# Mutating a minibinder against a DUF1990 protein

The target was a bacterial DUF1990 domain-containing protein.

Target sequence: MTQRVKGGTVLLDEFLPSYHFSERHGLEIDAPPDKVFETVMRCDLSESHLVRWLFRLRNLPRGAIKLEGLERIGFRILKVWQDREVVIGLVGRFWTLSGGIVPIRADEFERFDAAGYAKAAFNFLLEPLDLERTALTTETRIWCTCPWSKRSFGFYWAMIRPWSGLIRREWLRLVRRNAER

Starting binder: DEEARFRRFFLAALEIFRRNGASGRELAAAFAASGSLYGKLAASENEEEALEEFKERLDEFIRRYLRERQ

Folding the sequences together gives this model.
């Protein structure tokens, strides 16, 4: 069970309050929230040698890997709360070869309920620890729209979860490094 | 129960991936196929028959479809 962020509104709850699967990672950064947020929005994962090698092993596109670049593969930035939270969504049949991605607008994500899909949403959430330090977390939530998709996705998720965790932790470390520079 | 069934299918899938030497892009396709097959077969009342069918179809997928990309 994921621990809720203390005392604040979480935009991720607006888009996917209920979920079947989740993953959460976090770290503390010695930088104020505005600098950390700027870094989240501009950080390029391809700066990590590790991420580049993992992408090449997976035959994924080379070049810059930023939040806005994810829209080329079907992700959609759902909402931005400056210096506090960004939420990204994706709908598809991720356990299929094509991925079965449904192109959605931000205002369509919450109400999407067609059977046989998985709805995924993830965030970057900033909590000020003090004036010069920020807690940065990323949480991924997945809601499956029927029992069949829940079984299919759940099995698939178990296979990919270690890789997802590795990428997510590296992402957070890059943000910390760039923000603390 | 459901956790034990999941584990049996999961371990079987991993052995099939190892035996066939799937890597990189092939693993991504294999993970997807295993998820799809599990979703279809795991609801069966006959777990033993479902597991054998799962193994056969996953092995055939890896050998046939992934080899065609080579």

Every structure and binding effect described here was computed, and none was measured.

## The second helix and the target's Trp95 loop

Here's my read on Arg5→Thr + Ser36→Glu: probably a gain in predicted affinity. Ser36, on the binder's second helix, had only grazed target Trp95 and Ser152, whereas the longer glutamate lay against Trp95. Position 5 had no lasting contact either way, so Glu36 was the likelier contributor, though it was not tested alone. This mutant became the parent sequence.

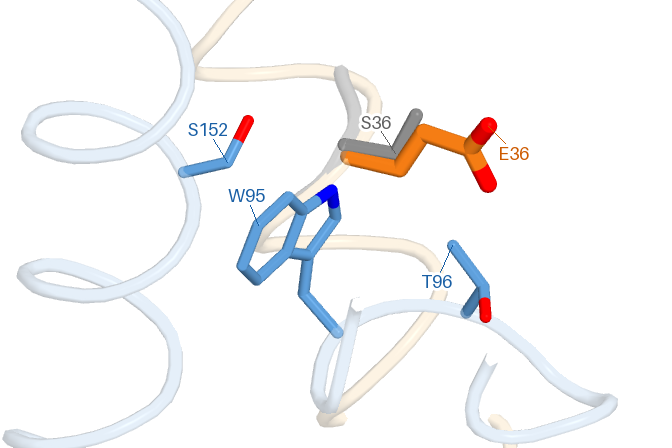
Ser36→Glu near target Trp95, Thr96 and Ser152, with the old side chain gray, the new one orange and the target's residues blue. Dashes in these pictures mark polar contacts in a single prediction; some don't hold up in repeat predictions, and the text doesn't count them.

For binding to the target, Glu3→Ala + Phe10→Met + Ala32→Met was predicted to be very harmful. Position 3 stayed off the interface. Met32 kept alanine's contacts with target Trp95 and Thr96 and added Arg58, Leu97 and Tyr156. However, position 10 lost target Ala158, the binder's Leu14 lost Met159, and its Phe31 lost Ile160. A wider reach at one position may have unsettled the fit nearby. The parent sequence stayed.

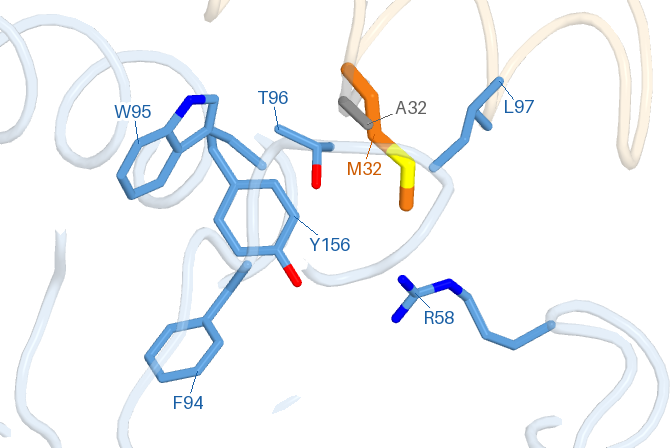
Ala32→Met among target Arg58, Trp95, Thr96, Leu97 and Tyr156.

## Around the target's Phe155 and Met159

With Phe10→Leu + Ala42→Tyr + Phe61→Tyr on the binder, computed affinity decreased relative to the parent sequence. Leu10, on the first helix, held target Phe155 and Met159 but fell short of Ala158, and the binder's Leu14 left Met159. Tyr42 leaned on target Arg151, which alanine had only brushed, while Tyr61 kept the contact with Leu97. No single mutation could be blamed, and all were dropped.

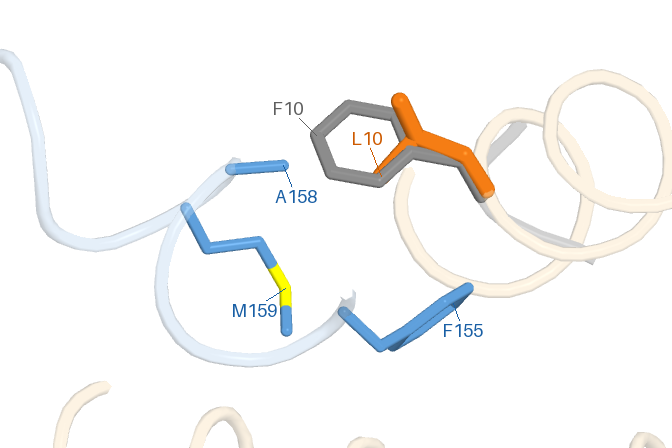
Phe10→Leu beside target Phe155, Ala158 and Met159.

My read on Phe31→Leu + Ala33→Pro + Glu36→Gln: probably a large loss in predicted affinity. The mutant could not be placed reliably on the target and was discarded. Phe31 had covered target Tyr156, Met159 and Ile160, while Glu36 and, faintly, Ala33 had met Trp95. Proline lacks the backbone NH that a helix needs, so I suspect it distorted the second helix.

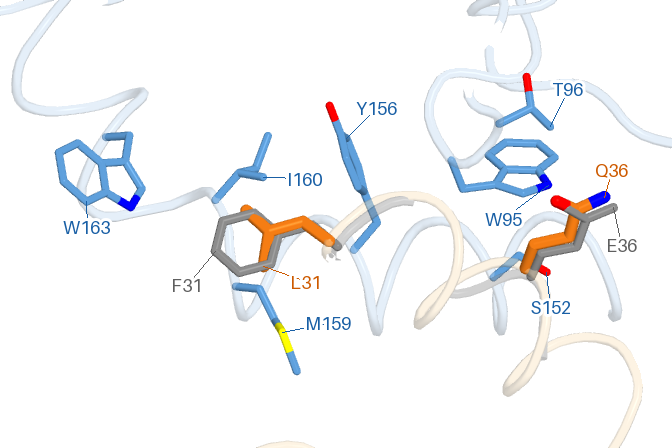
Phe31→Leu and Glu36→Gln near target Trp95, Tyr156, Met159 and Ile160.

For target binding, Phe10→Met + Phe31→Ile + Ala32→Met was predicted to be beneficial. Met32 spread across target Trp95, Thr96, Leu97 and Tyr156, and Ile31 held Tyr156 and Met159, though not Ile160. As before, position 10 lost target Ala158 and the binder's Leu14 lost Met159.

The same methionines had fared badly alongside Phe31 and Ala3. Since position 3 made no steady contact, I infer that the smaller Ile31 let them settle. This mutant became the parent sequence.

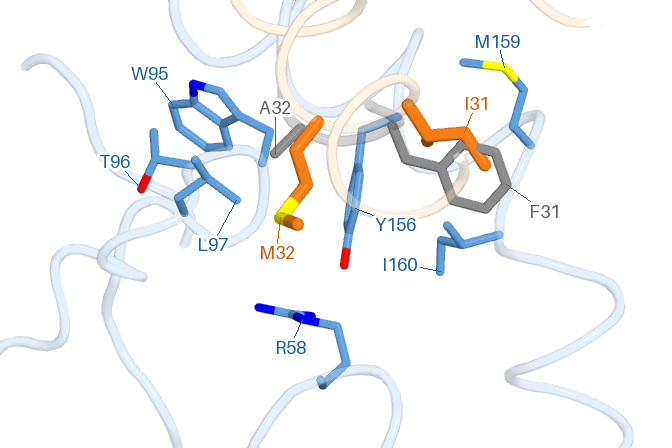
Ala32→Met and Phe31→Ile by target Trp95, Leu97, Tyr156 and Met159.

## The second helix along the target's Ser152

With Arg25→Met + Ser34→Val + Gly35→Ile, modelled affinity fell far below that of the parent sequence, which was kept. No trustworthy binding mode emerged. The binder's Arg25 had hydrogen-bonded to target Asn59 and the backbone of target Arg56, which methionine's side chain could not replicate. Ser34 had sat against target Phe155, and Gly35's backbone had bonded to Ser152. Branched side chains may not have fitted so close an approach.

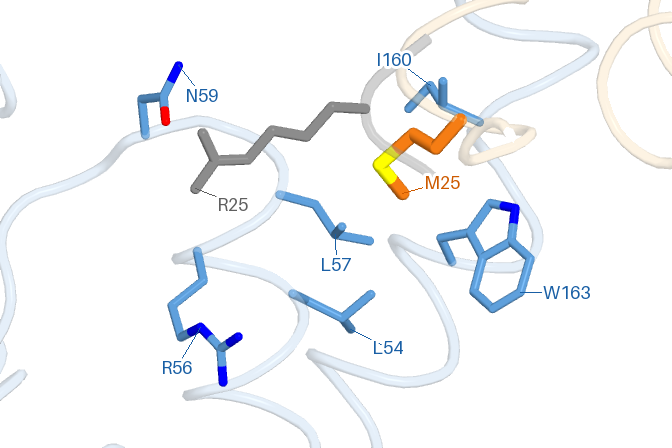
Arg25→Met, overlaid on the parent's pose, near target Arg56, Leu57 and Asn59.

Here's how I read Ile31→Phe + Gly35→Phe + Glu36→Leu: probably a steep drop in predicted affinity. The mutant's position on the target was uncertain, and it was set aside. It put a bulky ring where glycine had nestled against target Ser152, and replaced the glutamate beside Trp95. It also restored the pairing of Phe31 with Met32, which had fared poorly before. Crowding seemed a plausible explanation.

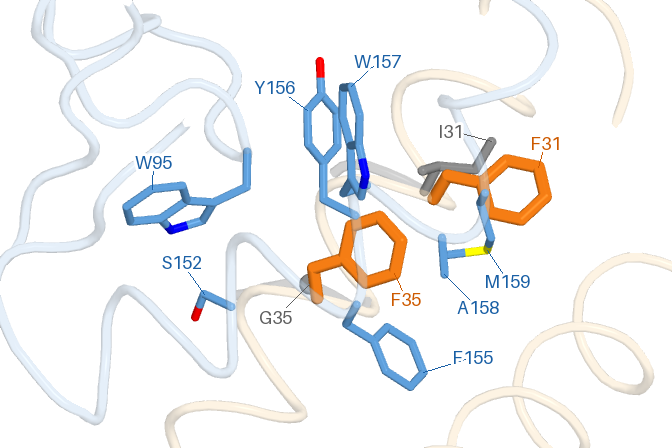
Gly35→Phe and Ile31→Phe, overlaid on the parent's pose, near target Ser152, Phe155, Tyr156 and Met159.

For binding, Phe6→Gln + Gly39→Gln was computed to be highly damaging. Gln6 kept target Phe155 but lost Ala158, which the binder's Met10 picked up. Gln39 reached target Trp148 and Ser152, but glycine's backbone hydrogen bond to Arg151 disappeared. The binder's Ala13 also left Phe155, and Glu36 moved from Trp95 to Thr96. This suggested that the binder had shifted, perhaps to make room at position 39. Neither mutation was retained.

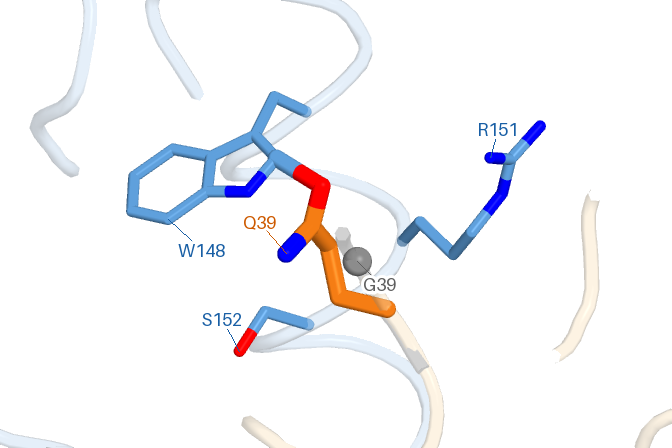
Gly39→Gln beside target Trp148, Arg151 and Ser152.

With Arg25→Glu + Met32→Lys + Glu36→Lys on the binder, expected affinity decreased sharply, so the parent sequence stood. There was no dependable model of the complex. Glu25 reversed the charge near target Arg56 and could not donate arginine's hydrogen bonds. Lys32 brought a charge to the largely nonpolar patch of target Trp95, Leu97 and Tyr156, and Lys36 reversed another charge next to Trp95. Any of these could have hurt.

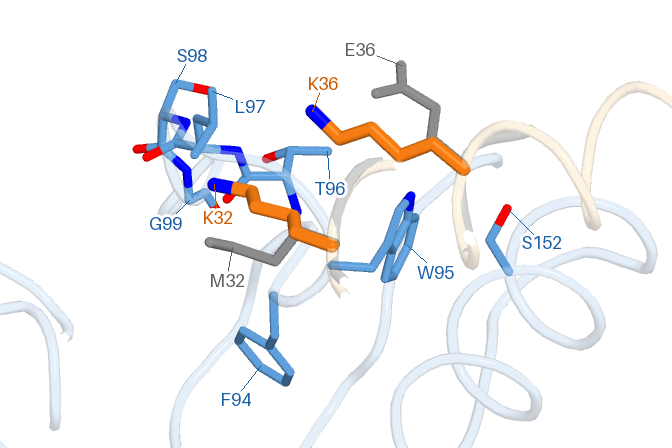
Met32→Lys and Glu36→Lys, overlaid on the parent's pose, near target Trp95, Thr96 and Leu97.

## The side chains surrounding target Phe155

My read on Phe9→Lys + Met10→Gln: probably a major loss in predicted affinity. Both original residues had rested on target Phe155, with Met10 also touching Met159. The mutant found no convincing placement, presumably because charged and polar groups made poor cover for that oily surface. It went no further.

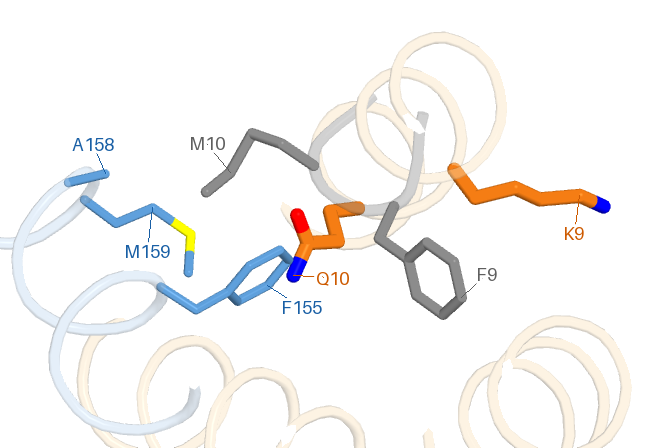
Met10→Gln and Phe9→Lys, overlaid on the parent's pose, by target Phe155, Ala158 and Met159.

For binding to the target, Phe9→Trp + Ile31→Leu + Ala43→Asn was predicted to be harmful. Trp9 still met target Phe155, the binder's Phe6 gained Gly154, and Asn43, in a loop, made fuller contact with Arg151. Leu31, however, kept only Met159 and lost Tyr156. Isoleucine's shape may have suited that spot better, although the larger ring at position 9 could also have cost something. The parent sequence was unchanged.

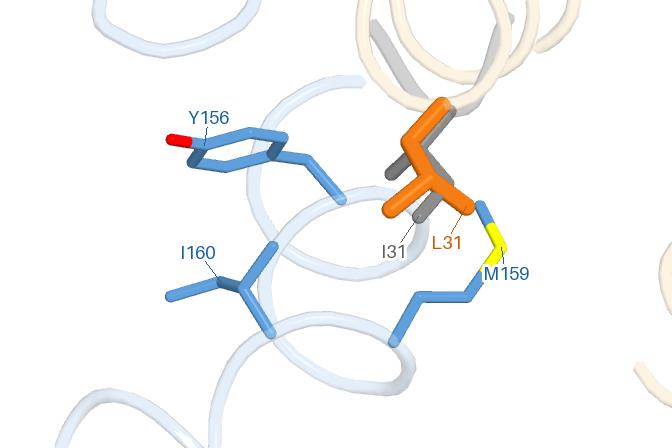
Ile31→Leu near target Tyr156, Met159 and Ile160.

With Phe9→Trp + Ser34→Lys + Lys40→Leu, computed affinity dropped a long way below the parent's. The binder could not be docked with any certainty, and the mutations were abandoned. Trp9 had still allowed a complex in the previous mutant, and Lys40 had only skimmed target Trp148. That made Lys34 my main suspect: a long, charged side chain where a small serine had fitted against target Phe155.

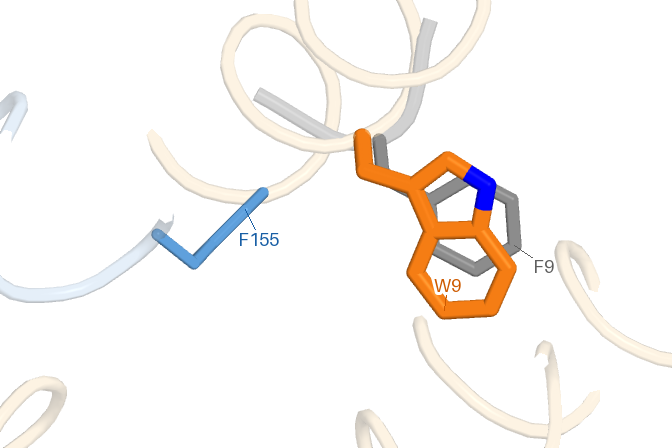
Phe9→Trp, overlaid on the parent's pose, next to target Phe155.

Here's my take on Glu36→Leu + Tyr38→Asp: probably a severe loss in predicted affinity. Tyr38 had lain against target Arg151 and Phe155. Aspartate might pair with an arginine, but it offered no ring to cover either residue and tends to weaken a helix. Leu36 also removed the glutamate by target Trp95. With no credible complex to inspect, the causes could not be separated, and the parent sequence remained.

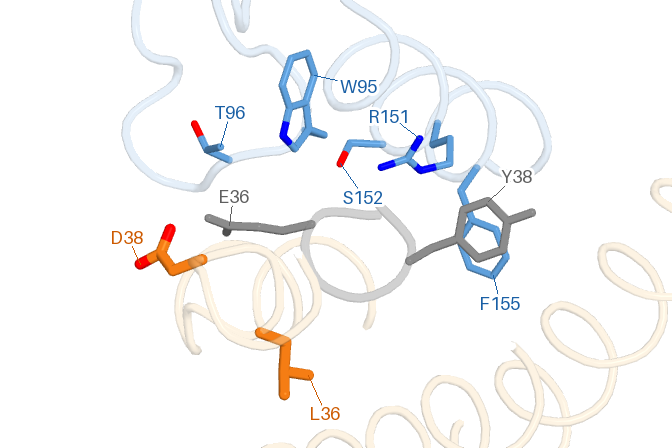
Tyr38→Asp and Glu36→Leu, overlaid on the parent's pose, near target Trp95, Arg151 and Phe155.

For target binding, Phe9→Leu + Ala13→Gly + Phe61→Tyr was predicted to be strongly detrimental. The modelling settled on no reliable arrangement, and the mutant was rejected. Tyr61, on the third helix, had earlier kept its contact with target Leu97, so I looked to the first helix. Leu9 and Gly13 both offered less surface to target Phe155, and glycine may have loosened the helix too.

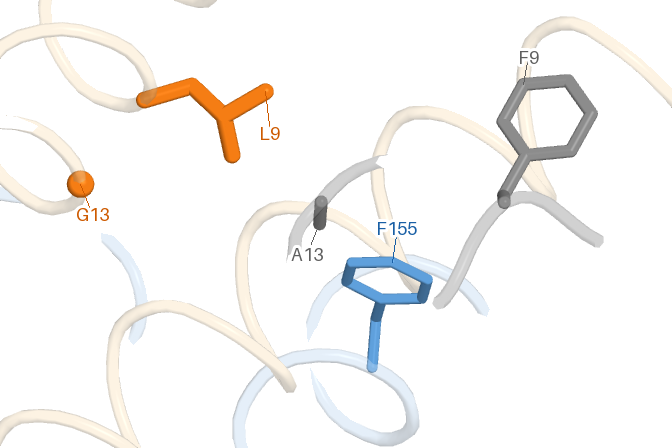
Phe9→Leu and Ala13→Gly, overlaid on the parent's pose, beside target Phe155.

## The edge by the target's Arg58

With Asp1→Ser + Ala28→Leu + Lys40→Glu on the binder, predicted affinity increased relative to the parent sequence. Ala28 had made no lasting contact, but leucine reached target Arg58, whose long stem can support a nonpolar neighbor. The binder's Glu36 traded target Trp95 for Thr96 and a hydrogen bond to the backbone of Leu97. Position 1 stayed clear of the target, and position 40 still only grazed Trp148. The new contacts plausibly helped, though no mutation was isolated. All three were carried forward.

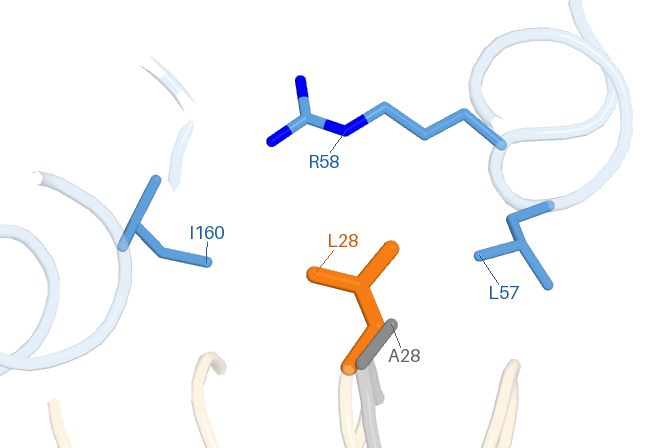
Ala28→Leu near target Leu57, Arg58 and Ile160.

## The whole interface

That mutant was the best overall, with a confidently modelled interface and predicted binding far better than at the start. It carried Asp1→Ser + Arg5→Thr + Phe10→Met + Ala28→Leu + Phe31→Ile + Ala32→Met + Ser36→Glu + Lys40→Glu.

Final binder: SEEATFRRFMLAALEIFRRNGASGRELLAAIMASGELYGELAASENEEEALEEFKERLDEFIRRYLRERQ

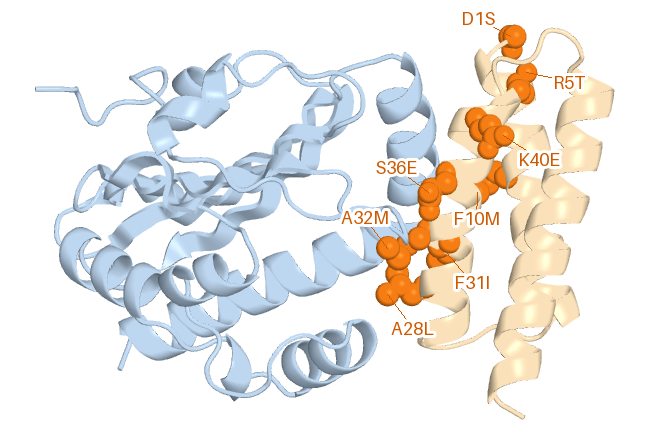
The final complex, with the target pale blue, the binder pale orange and the side chains that differ from the start as orange spheres.

The predictions favored largely nonpolar cover for target Phe155 and Met159. On the binder, that meant aromatic rings at Phe6, Phe9, Phe17, Tyr38 and Phe54, flexible Met10, and small Ala13 and Ser34. They also favored Ile31 paired with Met32, which together spanned the target from Ile160 and Tyr156 to the Trp95 loop, with the binder's Phe61 resting on target Leu97.

At the edges, the preferred design had Leu28 against target Arg58, and used Arg25 and Glu36 to hydrogen-bond to the backbone of target Arg56 and Leu97, respectively. It kept Gly35 and Gly39, whose backbones bonded to target Ser152 and Arg151.

Because mutations always came in groups, the warnings are inferences. The predictions argued against bulk at binder positions 34, 35 and 39, charged or polar replacements for the nonpolar side chains at the interface, proline or new glycine within the helices, and the loss of Arg25 or Glu36.